Target, a PUM-HD domain-containing protein from Tylenchina: NYVIQHVIEYGAPEDRDRIVNEIRGDVLKFAQHKFASNVIEKCLTCGASHHKNMLITEVCGNPNDGTPTPLLDMMRDPYANYVVQKMLDVADSPHRKKMMLAIKPHIPSLRKFNYGK

Starting binder, a nanobody (VHH): QVQLVESGGGLVQPGGSLRLSCAASGIIFISDRVGWYRQAPGKQRELVARSILGILTDYADSVKGRFTISRDNDKSTVYLQMNSLKPEDTAVYYCNIRRYDPGSGEDYDSWGQGTQVTVSS

The target site is mostly helical. It offers a polar stretch (Glu14, Asp17, Arg18, Asn21, Glu22, Asp26) and hydrophobic side chains (Ile4, Ile19, Ile23, Phe30, Phe35, Ala36), along with Lys29 and His33. Numbering is sequential along each chain rather than by an antibody scheme.

All structures and effects come from comparing computed models of the interface, and none is measured. Each variant's substitutions are made in the binder and judged against the parent sequence, the best design so far.

What does p.Ser31Asn/p.Leu56Gly/p.Tyr100Trp, one substitution in each CDR, do?

Prediction: A large loss, with no reliable pose. In the parent, Ser31 touches target Arg18, Leu56 lies against target Lys29, Phe30, His33 and Ala36, and Tyr100 covers target Asp17, Arg18 and Asn21. Glycine removes a hydrophobic side chain and tryptophan adds bulk, but their effects cannot be separated.

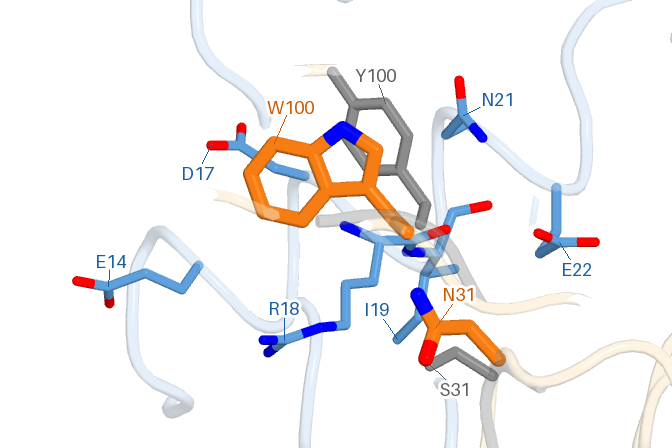
Substitutions p.Ser31Asn/p.Tyr100Trp laid onto the parent pose near target Asp17, Arg18 and Asn21, with old side chains gray, new ones orange and target residues blue. Only one of the repeated predictions is pictured each time, with dashes for its possible hydrogen bonds; some don't hold up in repeat predictions, and the text doesn't count them.

How does p.Leu53Val/p.Ile55Val in CDR2 compare?

Prediction: The modelled interface deteriorates, and placement becomes uncertain. Leu53 reaches target Ile19, Glu22 and Phe30, while Ile55 meets target Asn1, Ile4, Phe35 and Ala36. Two shorter side chains may underfill this largely hydrophobic surface.

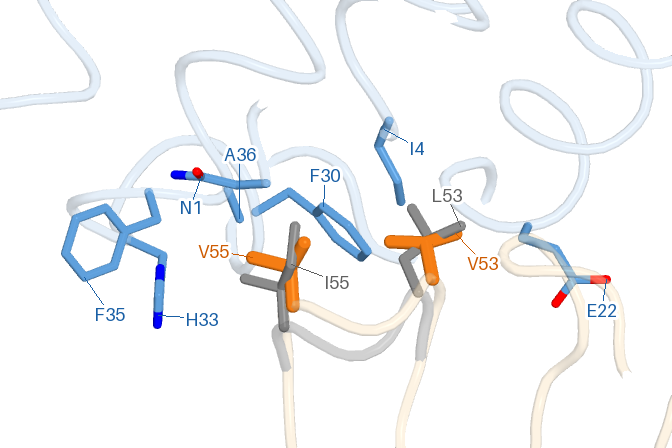
Substitutions p.Leu53Val/p.Ile55Val with target Ile4, Phe30, Phe35 and Ala36.

What follows from p.Ser31Thr/p.Tyr100Thr?

Prediction: Predicted binding is weaker, without a dependable pose. Both original residues contact target Arg18, Tyr100 also through a backbone hydrogen bond. Threonine probably cannot cover the same surface as the ring, though either substitution could contribute.

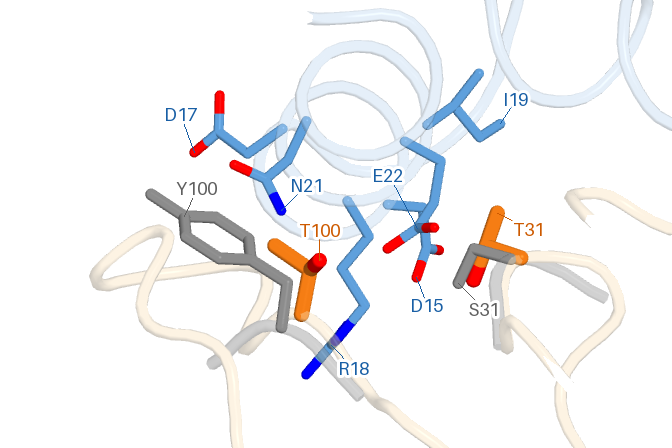
Substitutions p.Ser31Thr/p.Tyr100Thr laid onto the parent pose near target Asp17, Arg18 and Asn21.

What is the effect of p.Arg98His in CDR3?

Prediction: The variant is inferior by the score and has no trustworthy pose. Arg98 makes no stable contact with the target, so contacts do not explain this.

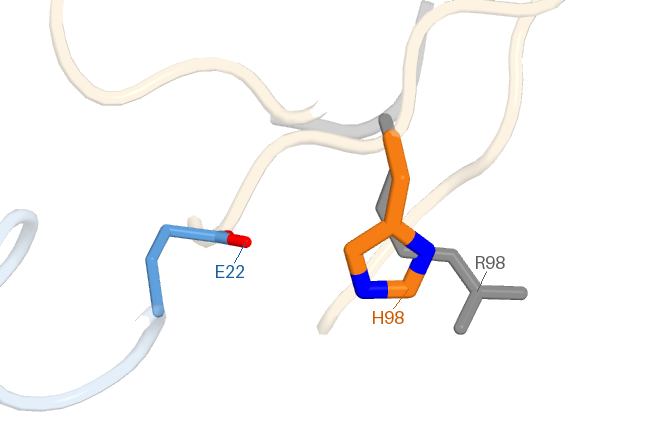
Substitution p.Arg98His with target Glu22.

How does p.Leu56Ile in CDR2 fare?

Prediction: The modelled interface improves. Isoleucine touches the same target residues as leucine: Lys29, Phe30, His33 and Ala36. Branching nearer the backbone may fit better, but the contacts show no clear cause. Ile56 is carried forward.

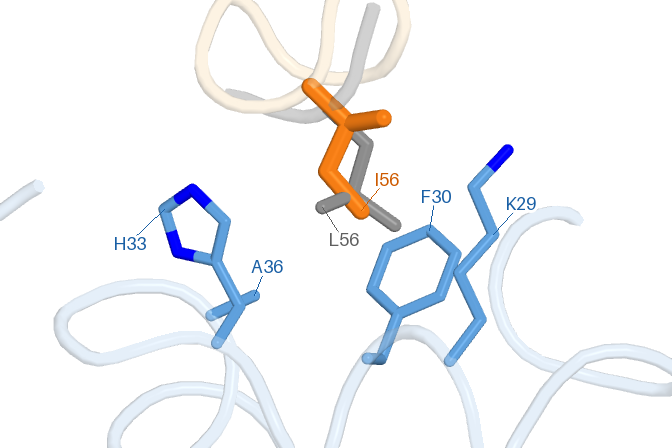
Substitution p.Leu56Ile with target Lys29, Phe30, His33 and Ala36.

What happens with p.Ile56Tyr/p.Tyr100Ile?

Prediction: Predicted binding is much weaker, and no pose is reliable. A ring may crowd position 56 beside target Phe30 and His33, while isoleucine may poorly replace Tyr100 against polar target Asp17, Arg18 and Asn21.

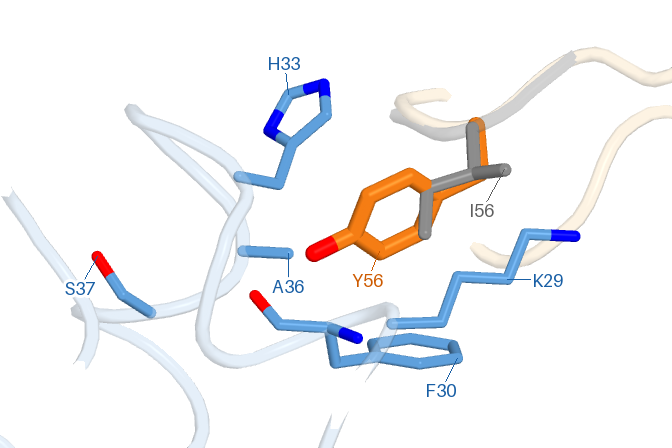
Substitution p.Ile56Tyr laid onto the parent pose near target Lys29, Phe30, His33 and Ala36.

What does p.Arg33Gly/p.Leu53Ile, in CDR1 and CDR2, do?

Prediction: The interface deteriorates sharply in the model, which cannot place the binder with confidence. Glycine cannot form Arg33's salt bridge to target Glu22, and isoleucine reshapes the side chain lying against target Glu22 and Phe30. Either could be responsible.

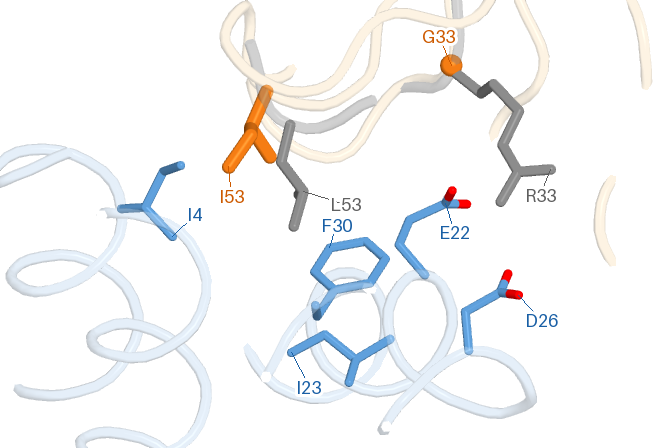
Substitutions p.Arg33Gly/p.Leu53Ile laid onto the parent pose near target Glu22 and Phe30.

How does p.Leu53Met compare?

Prediction: A loss. Methionine keeps contact with target Phe30 and reaches target Ile4, but leaves target Glu22. Leucine's branched shape appears to suit this spot better than a flexible, unbranched chain.

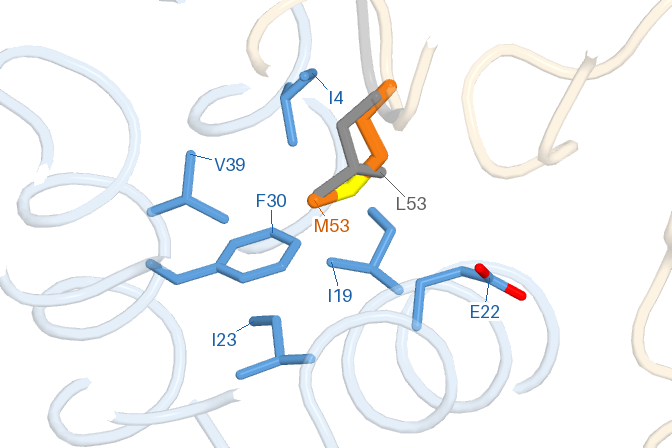
Substitution p.Leu53Met with target Ile4, Glu22 and Phe30.

What follows from p.Ile52Arg/p.Asp58Glu/p.Asp107Val, in CDR2 and CDR3?

Prediction: A large gain. Arg52 keeps isoleucine's contact with target Phe30 and adds salt bridges to target Glu22 and Asp26, plus a hydrogen bond to the Glu22 backbone, despite nearing positive target Lys29. Glu58 preserves the salt bridge to that lysine. Val107 removes a negative charge near target Glu22 and only grazes target Asn21. Better charge matching is a plausible cause, and all three substitutions are carried forward.

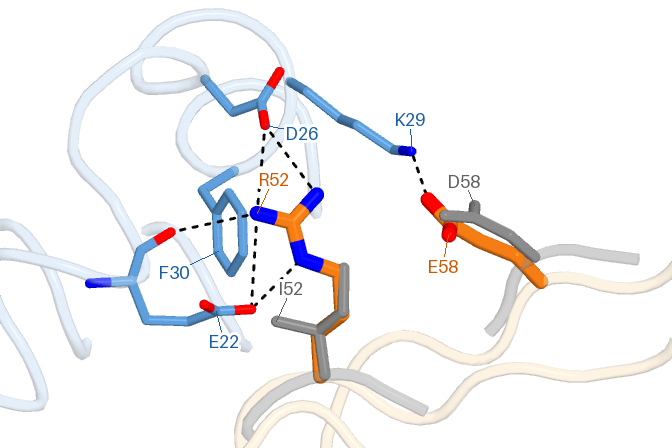
Substitutions p.Ile52Arg/p.Asp58Glu with target Glu22, Asp26, Lys29 and Phe30.

What is the effect of p.Tyr100Val?

Prediction: The variant is far inferior by the score. Tyrosine covers target Asp17, Arg18 and Asn21, whereas valine just brushes Arg18. Valine probably fails here because it offers neither a broad surface nor a side chain that can hydrogen-bond.

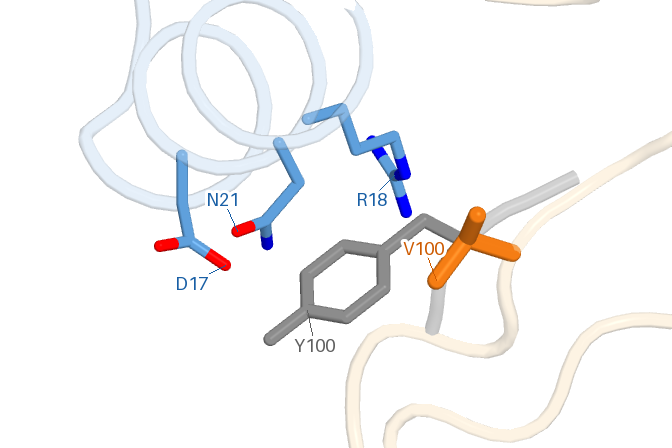
Substitution p.Tyr100Val with target Asp17, Arg18 and Asn21.

How does p.Phe29Arg in CDR1 fare?

Prediction: Predicted binding is essentially unchanged. Both residues lie against target Arg18, and the retained contact may offset the pairing of like charges. The parent keeps Phe29.

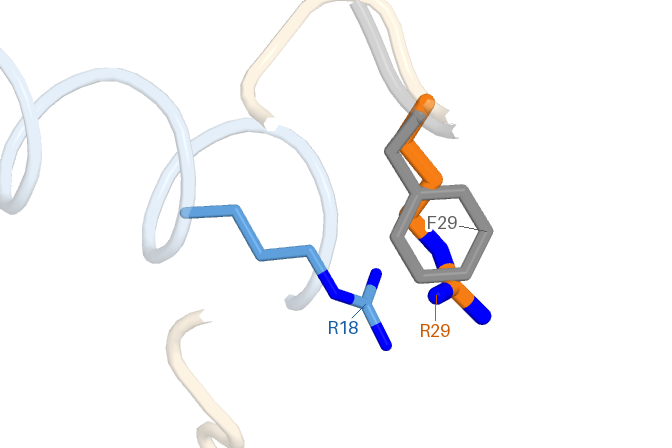
Substitution p.Phe29Arg with target Arg18.

What happens with p.Arg52Ile/p.Ile56Leu/p.Glu58Asp?

Prediction: A large loss, with an uncertain pose. CDR2 returns to its starting sequence, giving up the arginine that pairs with target Glu22 and Asp26. Val107 remains, so it seems insufficient alone to explain the earlier gain.

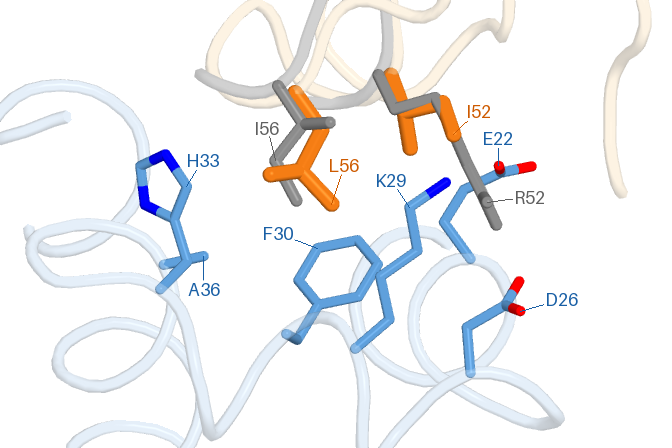
Substitutions p.Arg52Ile/p.Ile56Leu with target Glu22, Asp26, Phe30 and His33.

What does p.Ile30Trp/p.Ile55Asn/p.Pro102Glu, spanning all three CDRs, do?

Prediction: The modelled interface deteriorates greatly, and the binder shifts. Trp30 only skims target Ile4, and polar Asn55 loses isoleucine's contacts with target Phe35 and Ala36. Glu102 keeps proline's contact with target Glu14, loses target Arg18 and brings a negative charge near target Asp17. Each could contribute.

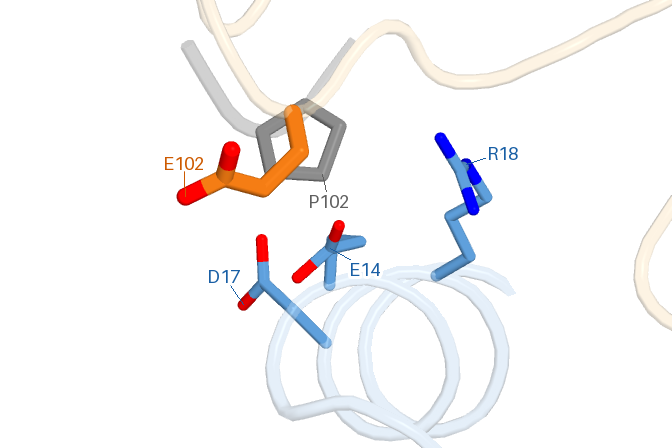
Substitution p.Pro102Glu with target Glu14, Asp17 and Arg18.

How does p.Ile56Val/p.Tyr100Asn compare?

Prediction: Predicted binding is stronger. Val56 still touches target Phe30 and His33, though no longer Ala36. Asn100 gives up tyrosine's contact with target Asp17 but hydrogen-bonds to target Arg18 and Asn21. The backbones of binder Asp101 and Pro102 now also bond to that Asn21, suggesting that a small polar residue lets CDR3 settle against the helix. Neither substitution is isolated, and both are carried forward.

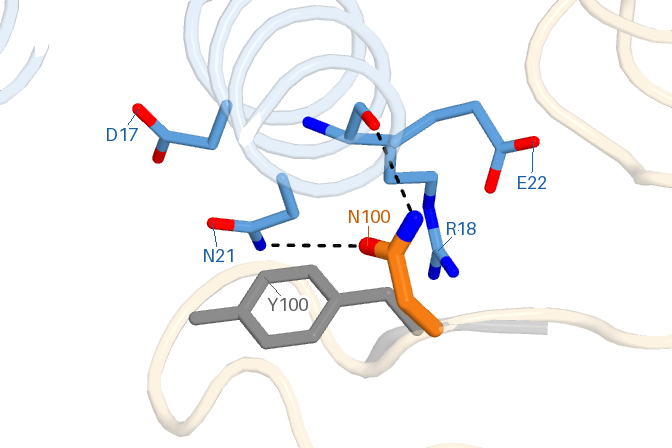
Substitution p.Tyr100Asn with target Asp17, Arg18 and Asn21.

What follows from p.Phe29Leu/p.Arg52Asn/p.Asp101Ser?

Prediction: The variant is inferior by the score. Leu29 maintains contact with target Arg18, and Ser101 retains the backbone bond to target Asn21, although binder Pro102 loses its own. Asn52 hydrogen-bonds to target Glu22 but cannot replace arginine's salt bridges to it and Asp26, a likely though unisolated cause.

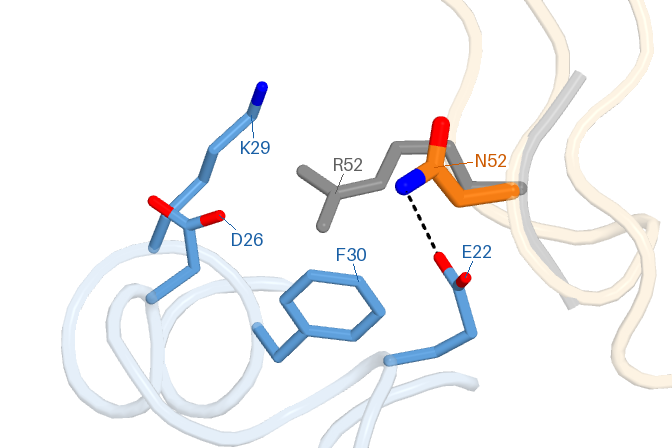
Substitution p.Arg52Asn with target Glu22, Asp26, Lys29 and Phe30.

What is the effect of p.Ser31Arg?

Prediction: The modelled interface deteriorates. Arginine gains a salt bridge to target Asp15 but loses serine's contact with target Ile19 and sits near positive target Arg18, from which binder Phe29 separates. Bulk and repulsion may outweigh the new pairing.

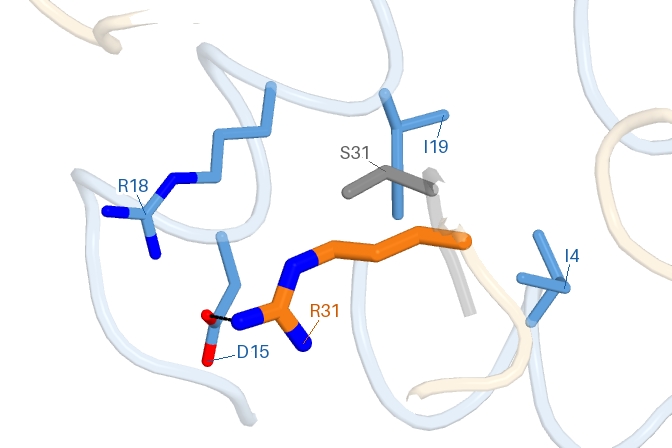
Substitution p.Ser31Arg with target Asp15, Arg18 and Ile19.

How does p.Leu53Tyr fare?

Prediction: A large loss, and no convincing pose. Leu53 nestles among target Ile4, Glu22, Ile23 and Phe30, where a rigid ring with a hydroxyl probably does not fit.

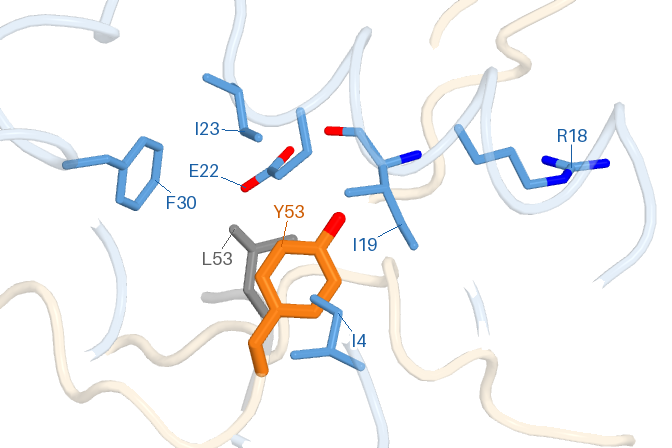
Substitution p.Leu53Tyr laid onto the parent pose near target Ile4, Glu22, Ile23 and Phe30.

What happens with p.Ser31Thr/p.Asn100Tyr?

Prediction: Predicted binding is weaker. Thr31 touches target Arg18 and Ile19 as serine does. Tyr100 regains target Asp17, but the hydrogen bonds from binder positions 100, 101 and 102 to target Asn21 disappear. This points to the value of Asn100, without excluding a cost from Thr31.

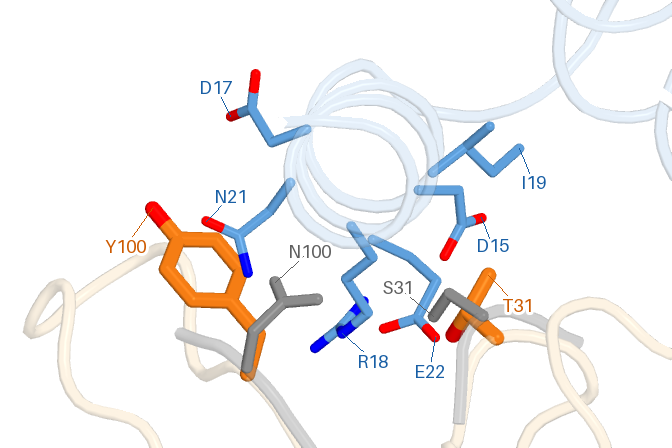
Substitutions p.Ser31Thr/p.Asn100Tyr with target Asp17, Arg18, Ile19 and Asn21.

The best design overall carries p.Ile52Arg/p.Leu56Val/p.Asp58Glu/p.Tyr100Asn/p.Asp107Val. It is far superior to the starting binder by the score, and its interface is modelled with confidence.

Final sequence: QVQLVESGGGLVQPGGSLRLSCAASGIIFISDRVGWYRQAPGKQRELVARSRLGIVTEYADSVKGRFTISRDNDKSTVYLQMNSLKPEDTAVYYCNIRRNDPGSGEVYDSWGQGTQVTVSS

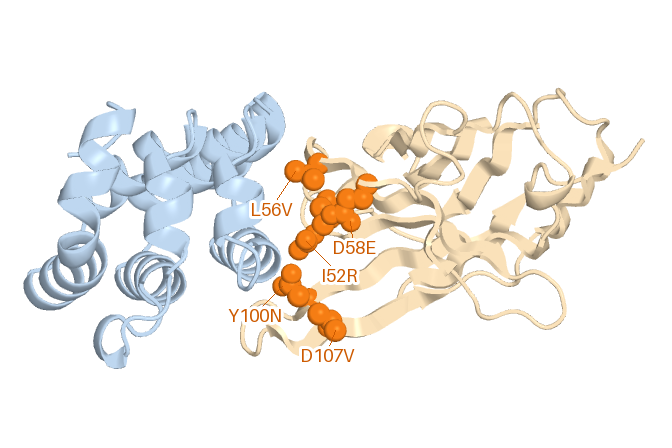
The whole final complex, with the target pale blue, the binder pale orange and side chains that differ from the start as orange spheres.

The predictions favor a binder that combines matched charges with compact hydrophobic contacts. Binder Arg33 and Arg52 pair with target Glu22, Arg52 also with target Asp26, and Glu58 with target Lys29. Leucine at 53, among target Ile4, Ile23 and Phe30, outperforms every replacement tried. Isoleucine at 55 covers target Phe35 and Ala36, and a modest branched side chain at 56, valine or isoleucine, suits target Phe30 and His33. In CDR3, the models favor asparagine at 100, which hydrogen-bonds to target Arg18 and Asn21 while the adjacent backbone also engages Asn21. Position 31 does best as serine, whereas 29 tolerates arginine.

Single substitutions argue against methionine or tyrosine at 53, arginine at 31, histidine at 98 and valine at 100. Combined ones suggest, less firmly, avoiding the loss of positive charge at 33 or 52, a polar residue at 55, glycine or a ring at 56, and acidic side chains at 102 or 107, near the target's own acids.